# Reviewing an antibody Fv against an ArsR-family regulator

A phenylalanine on a loop, flanked by tyrosine and leucine, is the most distinctive residue of this site on an ArsR-family transcriptional regulator from Methanomicrobia. The site also includes an asparagine-glycine-glutamine turn and a helix bearing both acidic and basic side chains.

Target sequence: MNSSLNDINYEKLEKLPPSAKLVFKTLEANGQMTQKDIIRETILPSRTVRYALNRLKEEKILLERFYFLDSRQSLYEIKRPMSNALAV

Starting Fv: VH: EVQLVESGAEVKKPGSSVKVSCKASGDTFRNSRFSWVRQAPGQGLEWMGGIKVISGRTNYAQKFQGRVTITADESTSTAYMELSSLRSEDTAVYYCARNAKYKTSSGRSSFSIGVWGQGTTVTVSS VL: QSALTQPASVSGSLGQSVTISCTGSSSFNIEYLAISWYQQHPGKAPNLMIYDSNRASGVSNRFSGSKSGNTASLTISGLQAEDEADYYCSSRLSFTEFVFGGGTKLTVL

Here is the predicted structure of the unmutated complex.
């Protein structure tokens, strides 16, 4: 539907491939996830998830931080729905 | 309103296994996530793992990976936690709990641990 | 190192207010994470009090949760004898994993 047409994140999403849109929606629904979590939840190939995450990072839609239990892994999260990090 | 009733207290020998049951009342079992949390005497709460009932998907804390098995039976609305290779350090109260889904202030979905069972005391001694 | 740190004990007098802190470690920033709070009386199961600054159903408005930077706080106003209990903060390590703080014993004087 059209409820988020003014949301700058959704405008950025229109230009992205379906895999990136699915990863975005998965993170939006579940909150913070590792790459392994995203692969398990989306059932996408690992390289497809990595590509999708890179595209979302290029658009500055993601927060990325170290996973506490294993700092070699990243924990991904969508920035606030209204792109508050960009406005601040 | 959901209530969670756990199985009775258990006394176990080192090296054995224990399986604790958690029967849920109410009509949302299939669409629920359950967690298992333990508490050793005089100690804090420790999350062990959980299950998403509809898919059977489990996730375990690293500390318990390889020793814990969490399952669910939709026909009886019962979740189970089995801990193997018991040691005296596993003496604790074992709680089941149902996760609660909610929206954060930023509009994202999140979970907390919501309704808790009464706890099952497991004592491991020779 | 624990992901969440709480003081071991806090005390307050009847009718006064107390605040219990929950601070993320240097490697665990909770600023944008939801923090939940649980109350546990001796011999009883924990009870959810606060989830992301919302009170759980049936919880007195004397209990409130807030967060500033890397520290979450539970504030209990108008202390009553029955508030004497252990209090735990909790957060998610990921969408499927939870962690608890070490707990704070509240003594009502």
């Amino acid at each position: 539907m059209n409820s988020s047409l003014n949301d700058i994140n959704y405008e950025k999403l229109e230009k992205l491939p379906p895999s990136a849109k699915l990863v975005f929606k998965t993170l939006e629904a579940n909150g913070q996830m590792t790459q392994k979590d995203i692969i398990r939840e989306t059932i996408l190939p690992s390289r497809t998830v990595r590509y999708a995450l890179n595209r979302l990072k290029e658009e500055k839609i993601l927060l990325e931080r170290f996973y506490f239990l294993d700092s070699r892994q990243s924990l991904y999260e969508i920035k606030r729905p209204m792109s508050n990090a960009l406005a601040v | 309103e959901v209530q969670l009733v756990e199985s009775g207290a258990e006394v176990k020998k080192p090296g054995s296994s224990v399986k604790v049951s958690c029967k849920a009342s109410g009509d949302t079992f299939r669409n629920s996530r359950f967690s298992w949390v333990r508490q050793a005497p005089g100690q804090g709460l420790e999350w062990m793992g959980g299950i998403k009932v509809i898919s059977g998907r489990t996730n375990y804390a690293q500390k318990f990976q390889g020793r814990v098995t969490i399952t669910a039976d939709e026909s009886t609305s019962t979740a189970y936690m089995e801990l193997s290779s018991l040691r005296s350090e596993d003496t604790a109260v074992y709680y089941c709990a149902r996760n609660a889904k909610y929206k954060t202030s930023s509009g994202r979905s999140s979970f907390s641990i919501g309704v808790w069972g009464q706890g099952t005391t497991v004592t491991v001694s020779s | 190192q624990s992901a969440l740190t709480q003081p071991a004990s806090v005390s307050g007098s009847l009718g006064q207010s107390v605040t219990i802190s929950c601070t993320g470690s240097s490697s665990f920033n909770i600023e944008y994470l939801a923090i939940s709070w649980y109350q546990q009386h001796p011999g009883k199961a924990p009870n959810l009090m606060i989830y992301d600054s919302n009170r759980a159903s049936g919880v007195s408005n004397r209990f409130s949760g807030s967060k500033s930077g890397n520290t979450a706080s539970l504030t209990i106003s108008g202390l009553q004898a029955e508030d004497e209990a252990d209090y735990y903060c909790s957060s998610r390590l990921s969408f499927t994993e939870f962690v608890f703080g070490g707990g704070t014993k509240l003594t009502v004087l």

HC and LC mark the binder's heavy and light chains, each numbered sequentially rather than by an antibody convention. All structures and outcomes here come from computation, and none is measured. Each mutant is built on, and compared with, the best design so far, called the parent.

## 1. HC Arg57 to Thr, Asn99 to Leu and Ser109 to Ile

In CDR-H2, HC Arg57 forms a salt bridge with target Glu41 and hydrogen-bonds to the backbone of target Arg40, close to that residue's positive charge. In CDR-H3, HC Ser109 bonds to the backbone of target Ala29, while HC Asn99 has no lasting contact. The predicted effect of these swaps is to strengthen binding, and the mutant becomes the parent.

HC Thr57 rests against target Arg40 and hydrogen-bonds to Glu41, HC Ile109 lies on target Gly31, and HC Leu99 stays unengaged. The pose shifts, bringing HC Arg33 and Lys52 into hydrogen bonds with target Asn30. Less charge repulsion and better nonpolar packing may both contribute.

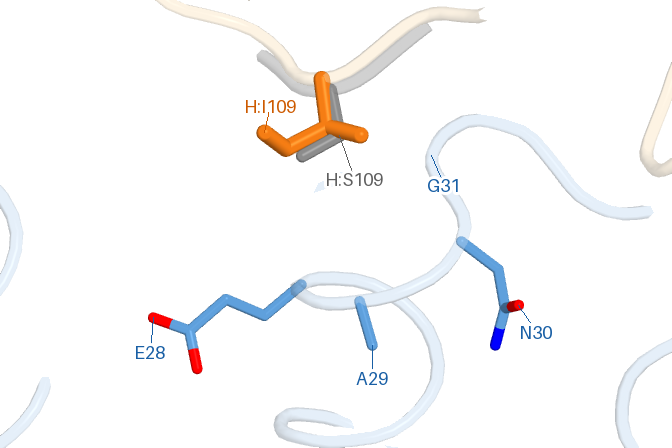
HC Ser109 to Ile beside target Glu28 through Gly31, with the old binder laid onto the new pose, the old side chain gray, the new one orange and target residues blue. Dashes in these pictures mark polar contacts in a single prediction; some don't hold up in repeat predictions, and the text doesn't count them.

## 2. HC Thr57 to Arg and LC Phe95 to Arg

HC Thr57 touches target Arg40 and Glu41. LC Phe95, in CDR-L3, nestles among target Asn30, Met33, Asp37 and Glu41, its backbone hydrogen-bonded to that of Gln32. Carrying both arginines, the binder is predicted to underperform the parent by a wide margin.

No reliable pose emerges. Losing the ring and adding positive charge near target Arg40 are both plausible causes.

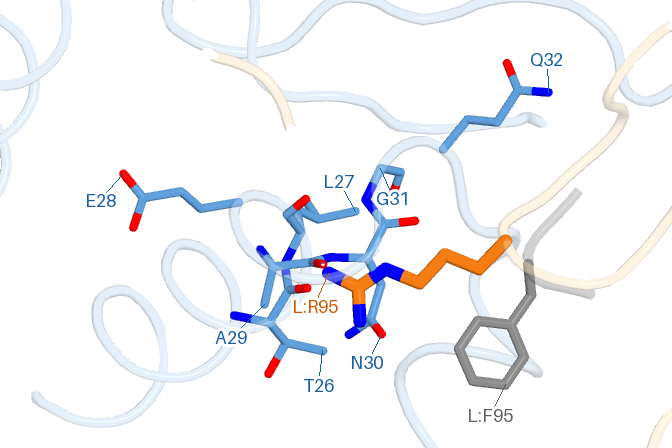
LC Phe95 to Arg, laid onto the parent's pose, with target Thr26 through Gln32.

## 3. HC Lys52 to Gln and Ile109 to Leu

HC Lys52, in CDR-H2, pairs with target Glu41 and hydrogen-bonds to Asn30, while HC Ile109 covers target Gly31. If these swaps are introduced, binding is expected to weaken.

HC Gln52 only grazes the lysine's partners, whereas HC Leu109 spreads over target Ala29, Asn30 and Gly31. Since leucine still packs, the lost salt bridge is the likelier cost, though neither swap is tested alone.

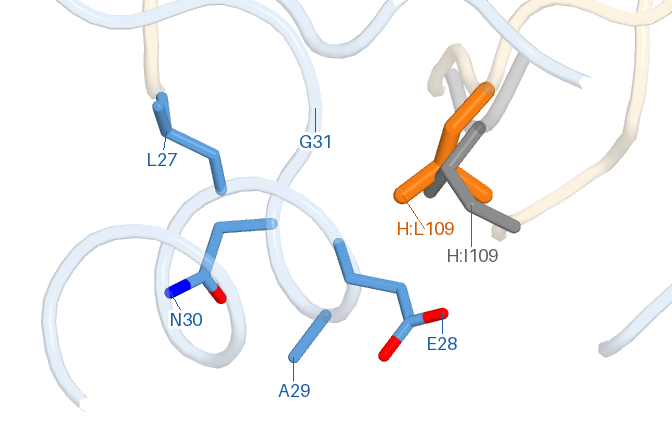
HC Ile109 to Leu with target Leu27 through Gly31.

## 4. HC Arg108 to Lys and LC Phe95 to Tyr

HC Arg108, in CDR-H3, forms a salt bridge with target Glu77 and lies against Leu63 and Arg80, near the like charge of Arg65. LC Phe95 sits between the target's turn and helix. What these swaps do to modelled binding is weaken it.

HC Lys108 keeps the salt bridge but packs only against target Glu77. LC Tyr95 hydrogen-bonds to target Glu41, while HC Ser55 and Thr57 lose their bonds to it. The added hydroxyl may compete with CDR-H2, although lysine's reduced packing could matter too.

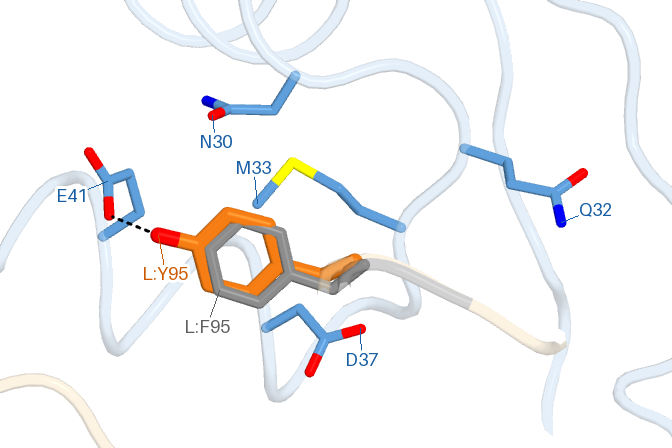
LC Phe95 to Tyr among target Asn30, Gln32, Met33, Asp37 and Glu41.

## 5. LC Phe95 to Asn and Glu97 to Lys

LC Phe95 leans on target Met33 and its neighbours, and LC Glu97 touches and hydrogen-bonds to target Tyr67. With this pair, the binder falls far below the parent in predicted binding.

The mutant cannot be placed with confidence. A small polar amide probably cannot replace the ring's broad surface, and the charge reversal's share is unknown.

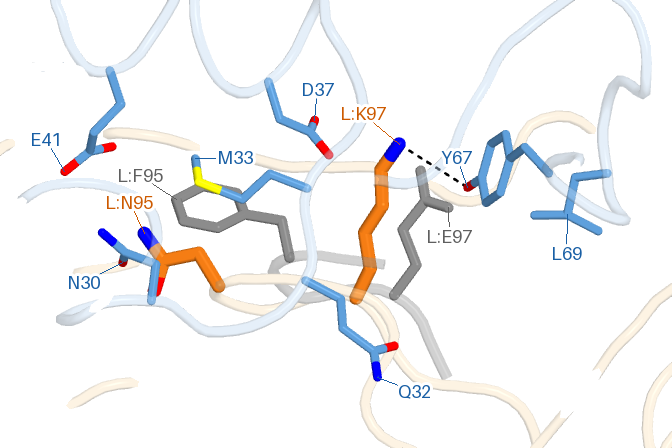
LC Phe95 to Asn and Glu97 to Lys, with target residues including Met33, Glu41, Tyr67 and Leu69.

## 6. LC Leu33 to Asp and Ser94 to Phe

LC Leu33, in CDR-L1, contacts target Arg65, and LC Ser94 hydrogen-bonds to target Asp37. If both swaps are made, computed binding weakens sharply.

There is no dependable pose to inspect. A bulky ring may crowd the space that serine occupies, or aspartate may be costly to shield from water.

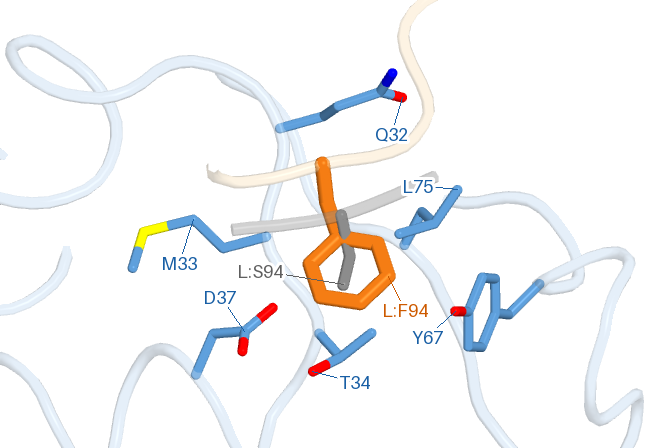
LC Ser94 to Phe near target Thr34, Asp37, Tyr67 and Leu75.

## 7. HC Ile113 to Met

HC Ile113, in CDR-H3, makes no persistent contact with the target. What this swap does to predicted binding is strengthen it, and it is carried forward.

HC Met113 makes no such contact either. Elsewhere, HC Lys101 gains a hydrogen bond to the backbone of target Ala29, while HC Gly107 and Arg108 release target Arg80. The loop may settle differently, but the contacts do not clearly explain the gain.

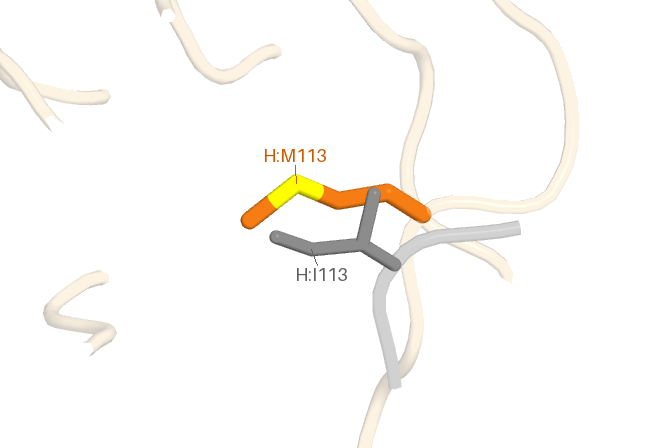
HC Ile113 to Met, with no target residue near enough to draw.

## 8. HC Ser55 to His and LC Phe95 to Tyr

Both residues meet target Glu41, HC Ser55 through a hydrogen bond and LC Phe95 through its ring. The binder carrying these swaps is predicted to bind far less well than the parent.

Its placement is uncertain. The drop exceeds that of the earlier tyrosine mutant, suggesting that histidine adds crowding around target Glu41, though the parents also differ.

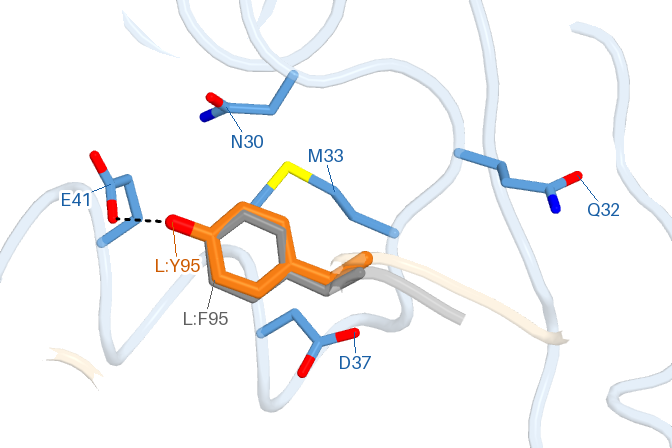
LC Phe95 to Tyr with target Asn30, Gln32, Met33, Asp37 and Glu41.

## 9. LC Arg92 to Gln

LC Arg92, in CDR-L3, hydrogen-bonds to the backbone of target Asn30 and Gln32. If glutamine is introduced, binding is expected to stay about the same, so the parent is kept.

LC Gln92 only brushes target Gln32. HC Asn59 gains a bond to target Arg40, while LC Ser94 loses its contacts with target Asp37 and Tyr67. Either the changes offset each other or the arginine's bonds add little.

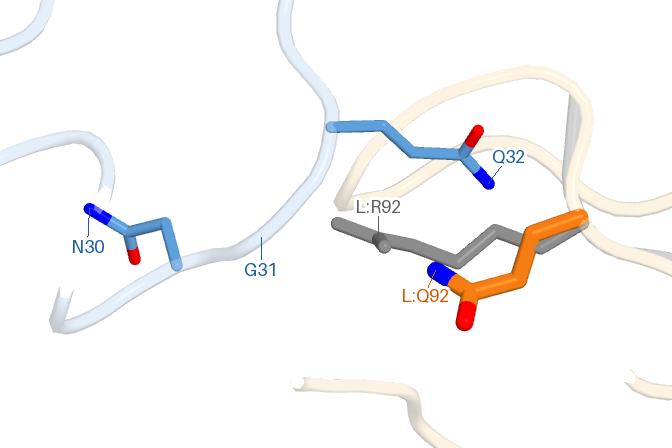
LC Arg92 to Gln beside target Asn30, Gly31 and Gln32.

## 10. HC Ile109 to Ser

This swap restores the starting residue where HC Ile109 lies over target Gly31. Its effect on predicted binding is to weaken it.

HC Ser109 hydrogen-bonds to the backbone of target Glu28 instead. This isolates one of the first mutant's swaps and supports isoleucine on its own merits. Glycine leaves the backbone exposed, which probably suits a nonpolar cover better than a small hydroxyl.

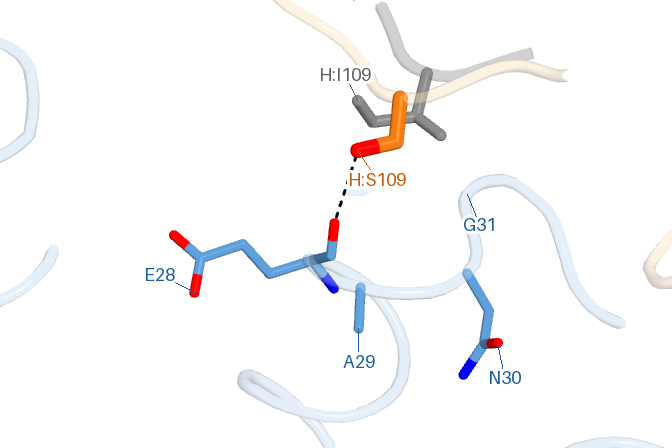
HC Ile109 to Ser with target Glu28 through Gly31.

## 11. HC Arg33 to Ile, HC Phe111 to Val and LC Leu33 to Ile

HC Arg33, in CDR-H1, hydrogen-bonds to target Asn30, and HC Phe111 presses against the same residue. LC Leu33 now just skims target Gln32. With all three swaps, the binder underperforms the parent in modelled binding.

HC Ile33 holds no contact, and HC Val111 and LC Ile33 make only faint ones. HC Lys101 replaces HC Lys52 in bonding to target Asn30, and HC Ser55 and Thr57 lose their bonds to target Glu41. A thinner network around these target residues is the likely cause.

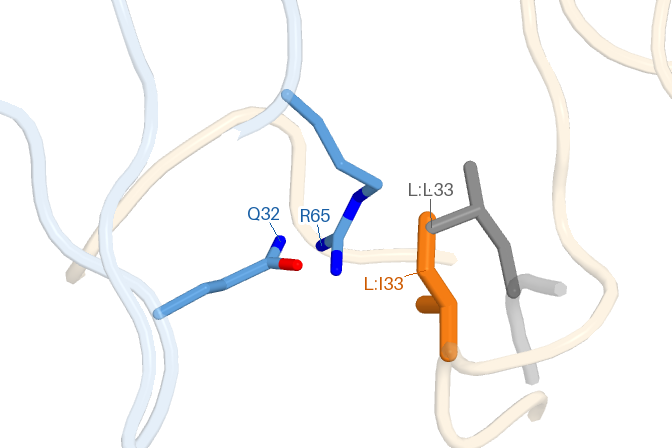
LC Leu33 to Ile with target Gln32 and Arg65.

## 12. LC Phe95 to Pro

LC Phe95 supplies both ring packing and a backbone bond to target Gln32. If proline takes its place, binding is predicted to weaken greatly.

No trustworthy pose results. Proline lacks both the aromatic surface and a backbone NH, and it constrains the loop, so several explanations fit.

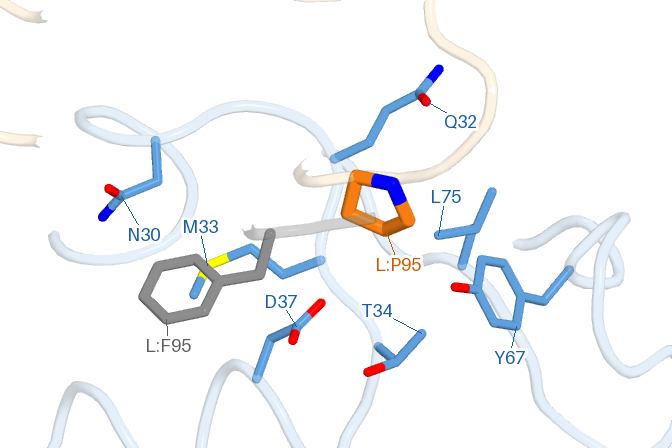
LC Phe95 to Pro near target Asn30, Gln32, Met33 and Asp37.

## 13. LC Phe95 to Ala

The ring of LC Phe95 contacts target Asn30, Met33, Asp37 and Glu41. What trimming it to a methyl does to computed binding is weaken it severely.

The pose is again unresolved. Alanine can still form backbone hydrogen bonds, so the side chain itself appears to be what matters.

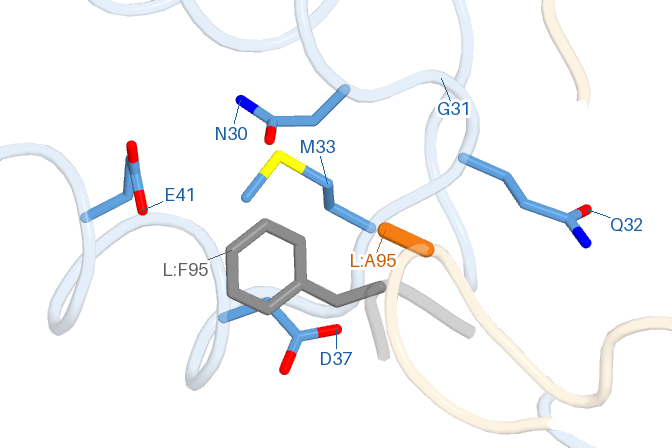
LC Phe95 to Ala with target Asn30 through Met33, Asp37 and Glu41.

## 14. HC Ser55 to Ala, Thr57 to Arg and Thr58 to Asn

HC Ser55 and Thr57 hydrogen-bond to target Glu41, and the backbone of HC Thr58 bonds to target Arg40. Carrying these swaps, the binder is predicted to trail far behind the parent.

HC Asn58 keeps the backbone bond, but HC Ala55 loses contact. HC Arg57 touches target Glu41 and bonds to the backbone of Arg40, again bringing like charges together. HC Lys52 also loses its bond to target Asn30, and HC Ile109 slips from target Gly31 to Ala29. The missing hydroxyls and renewed repulsion probably act together.

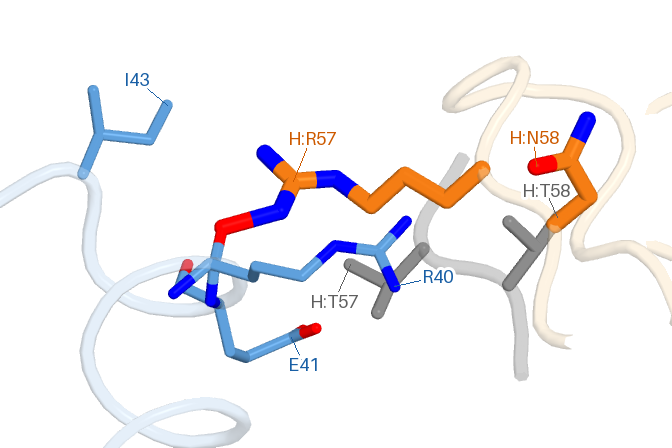
HC Thr57 to Arg and Thr58 to Asn with target Arg40, Glu41 and Ile43.

## 15. LC Phe28 to Leu and Glu97 to Val

LC Phe28, in CDR-L1, rests on the target's loop phenylalanine, Phe68, and LC Glu97 hydrogen-bonds to target Tyr67. If both swaps are introduced, binding is predicted to improve, and this mutant becomes the parent.

LC Leu28 still meets target Phe68, now joined by LC Ser27, while LC Val97 lightly touches target Tyr67 and Leu69. LC Tyr32 reaches target Arg65 and HC Ser106 bonds to target Arg80, though LC Ser94 loses its bond to target Asp37. Smaller nonpolar side chains may fit this hydrophobic loop better, but neither swap can be credited alone.

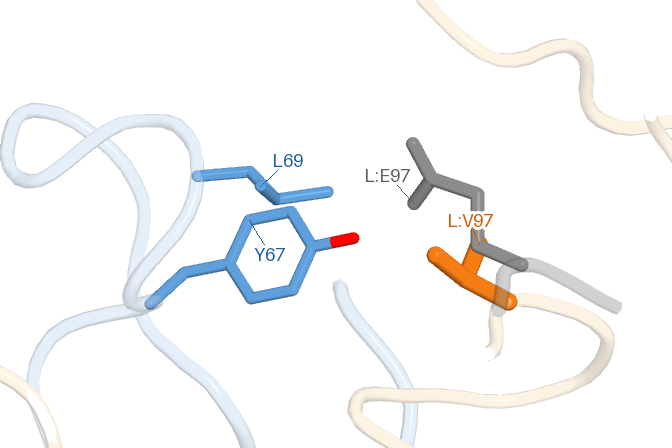
LC Glu97 to Val with target Tyr67 and Leu69.

## 16. LC Arg92 to Gln

In the new parent, LC Arg92 still bonds to the backbone of target Asn30 and Gln32. The swap leaves predicted binding about as it is, and is not kept.

LC Gln92 scarcely reaches target Gln32. HC Arg108 shifts its packing from target Glu77 to Gln32, LC Ser94 gains a bond to target Tyr67, and HC Phe111 and LC Leu93 lose contacts with the turn. A similar result in two parents suggests that this arginine is replaceable.

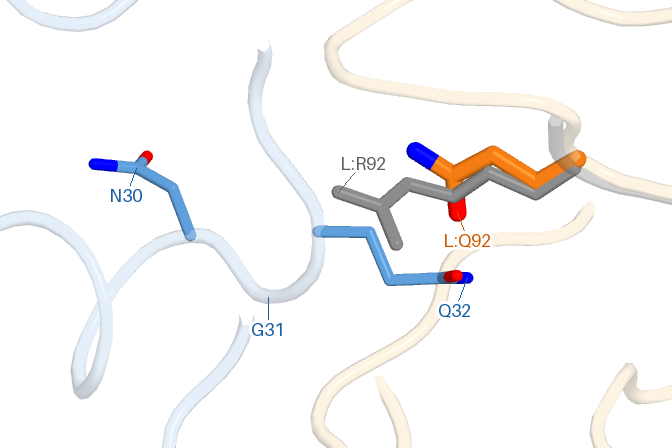
LC Arg92 to Gln with target Asn30, Gly31 and Gln32.

## 17. HC Lys103 to Tyr, LC Arg92 to Gln and LC Phe95 to Ile

HC Lys103 has no stable target contact, LC Arg92 bonds to the turn, and LC Phe95 lies between turn and helix. The binder carrying all three swaps greatly underperforms the parent in predicted binding.

No convincing pose is found. Because LC Gln92 is tolerated alone, suspicion falls mainly on losing the flat ring, although HC Tyr103 may contribute.

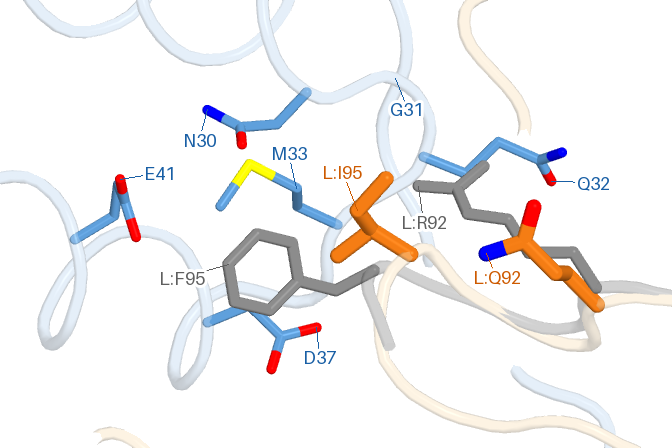
LC Phe95 to Ile and Arg92 to Gln with target Asn30 through Met33, Asp37 and Glu41.

## The resulting design

The best design is mutant 15, which carries HC Thr57, Leu99, Ile109 and Met113 with LC Leu28 and Val97. Its predicted binding is far better than that of the starting Fv, and confidence in its modelled interface is moderate.

Final Fv: VH: EVQLVESGAEVKKPGSSVKVSCKASGDTFRNSRFSWVRQAPGQGLEWMGGIKVISGTTNYAQKFQGRVTITADESTSTAYMELSSLRSEDTAVYYCARLAKYKTSSGRISFSMGVWGQGTTVTVSS VL: QSALTQPASVSGSLGQSVTISCTGSSSLNIEYLAISWYQQHPGKAPNLMIYDSNRASGVSNRFSGSKSGNTASLTISGLQAEDEADYYCSSRLSFTVFVFGGGTKLTVL

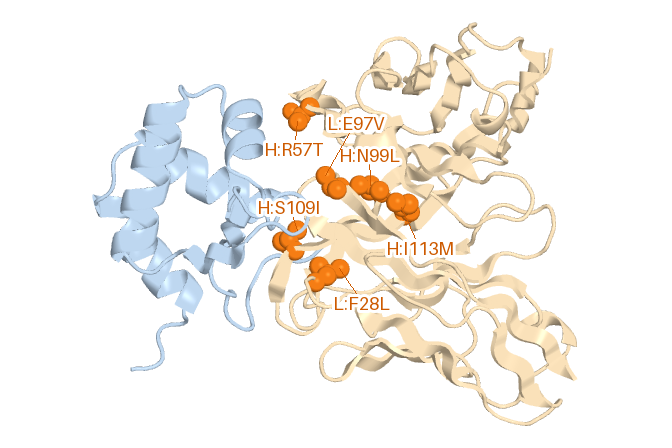
The whole final complex, with the target pale blue, the binder pale orange and side chains that differ from the start as orange spheres.

## What this target wants

The predictions most clearly favor phenylalanine at LC 95, set among target Asn30, Met33, Asp37 and Glu41. Every mutant replacing it fares worse, even with tyrosine, although only alanine and proline are tested alone. Single swaps also support isoleucine over serine at HC 109, against target Gly31, and methionine over isoleucine at HC 113, apparently indirectly.

With less certainty, since these swaps come in groups, the predictions favor lysine at HC 52 and small hydroxyl side chains at HC 55 and 57 around target Glu41. They likewise favor keeping HC Arg33 and Phe111 at target Asn30 and HC Arg108 at target Glu77, and placing modest nonpolar residues at LC 28 and 97 beside the target's Phe68 loop. LC 92 accepts either arginine or glutamine.

The predictions argue against losing the LC 95 ring and, more tentatively, against arginine at HC 57 beside target Arg40, bulky residues at HC 55 or LC 94, and swaps that strip target Glu41 of its CDR-H2 partners.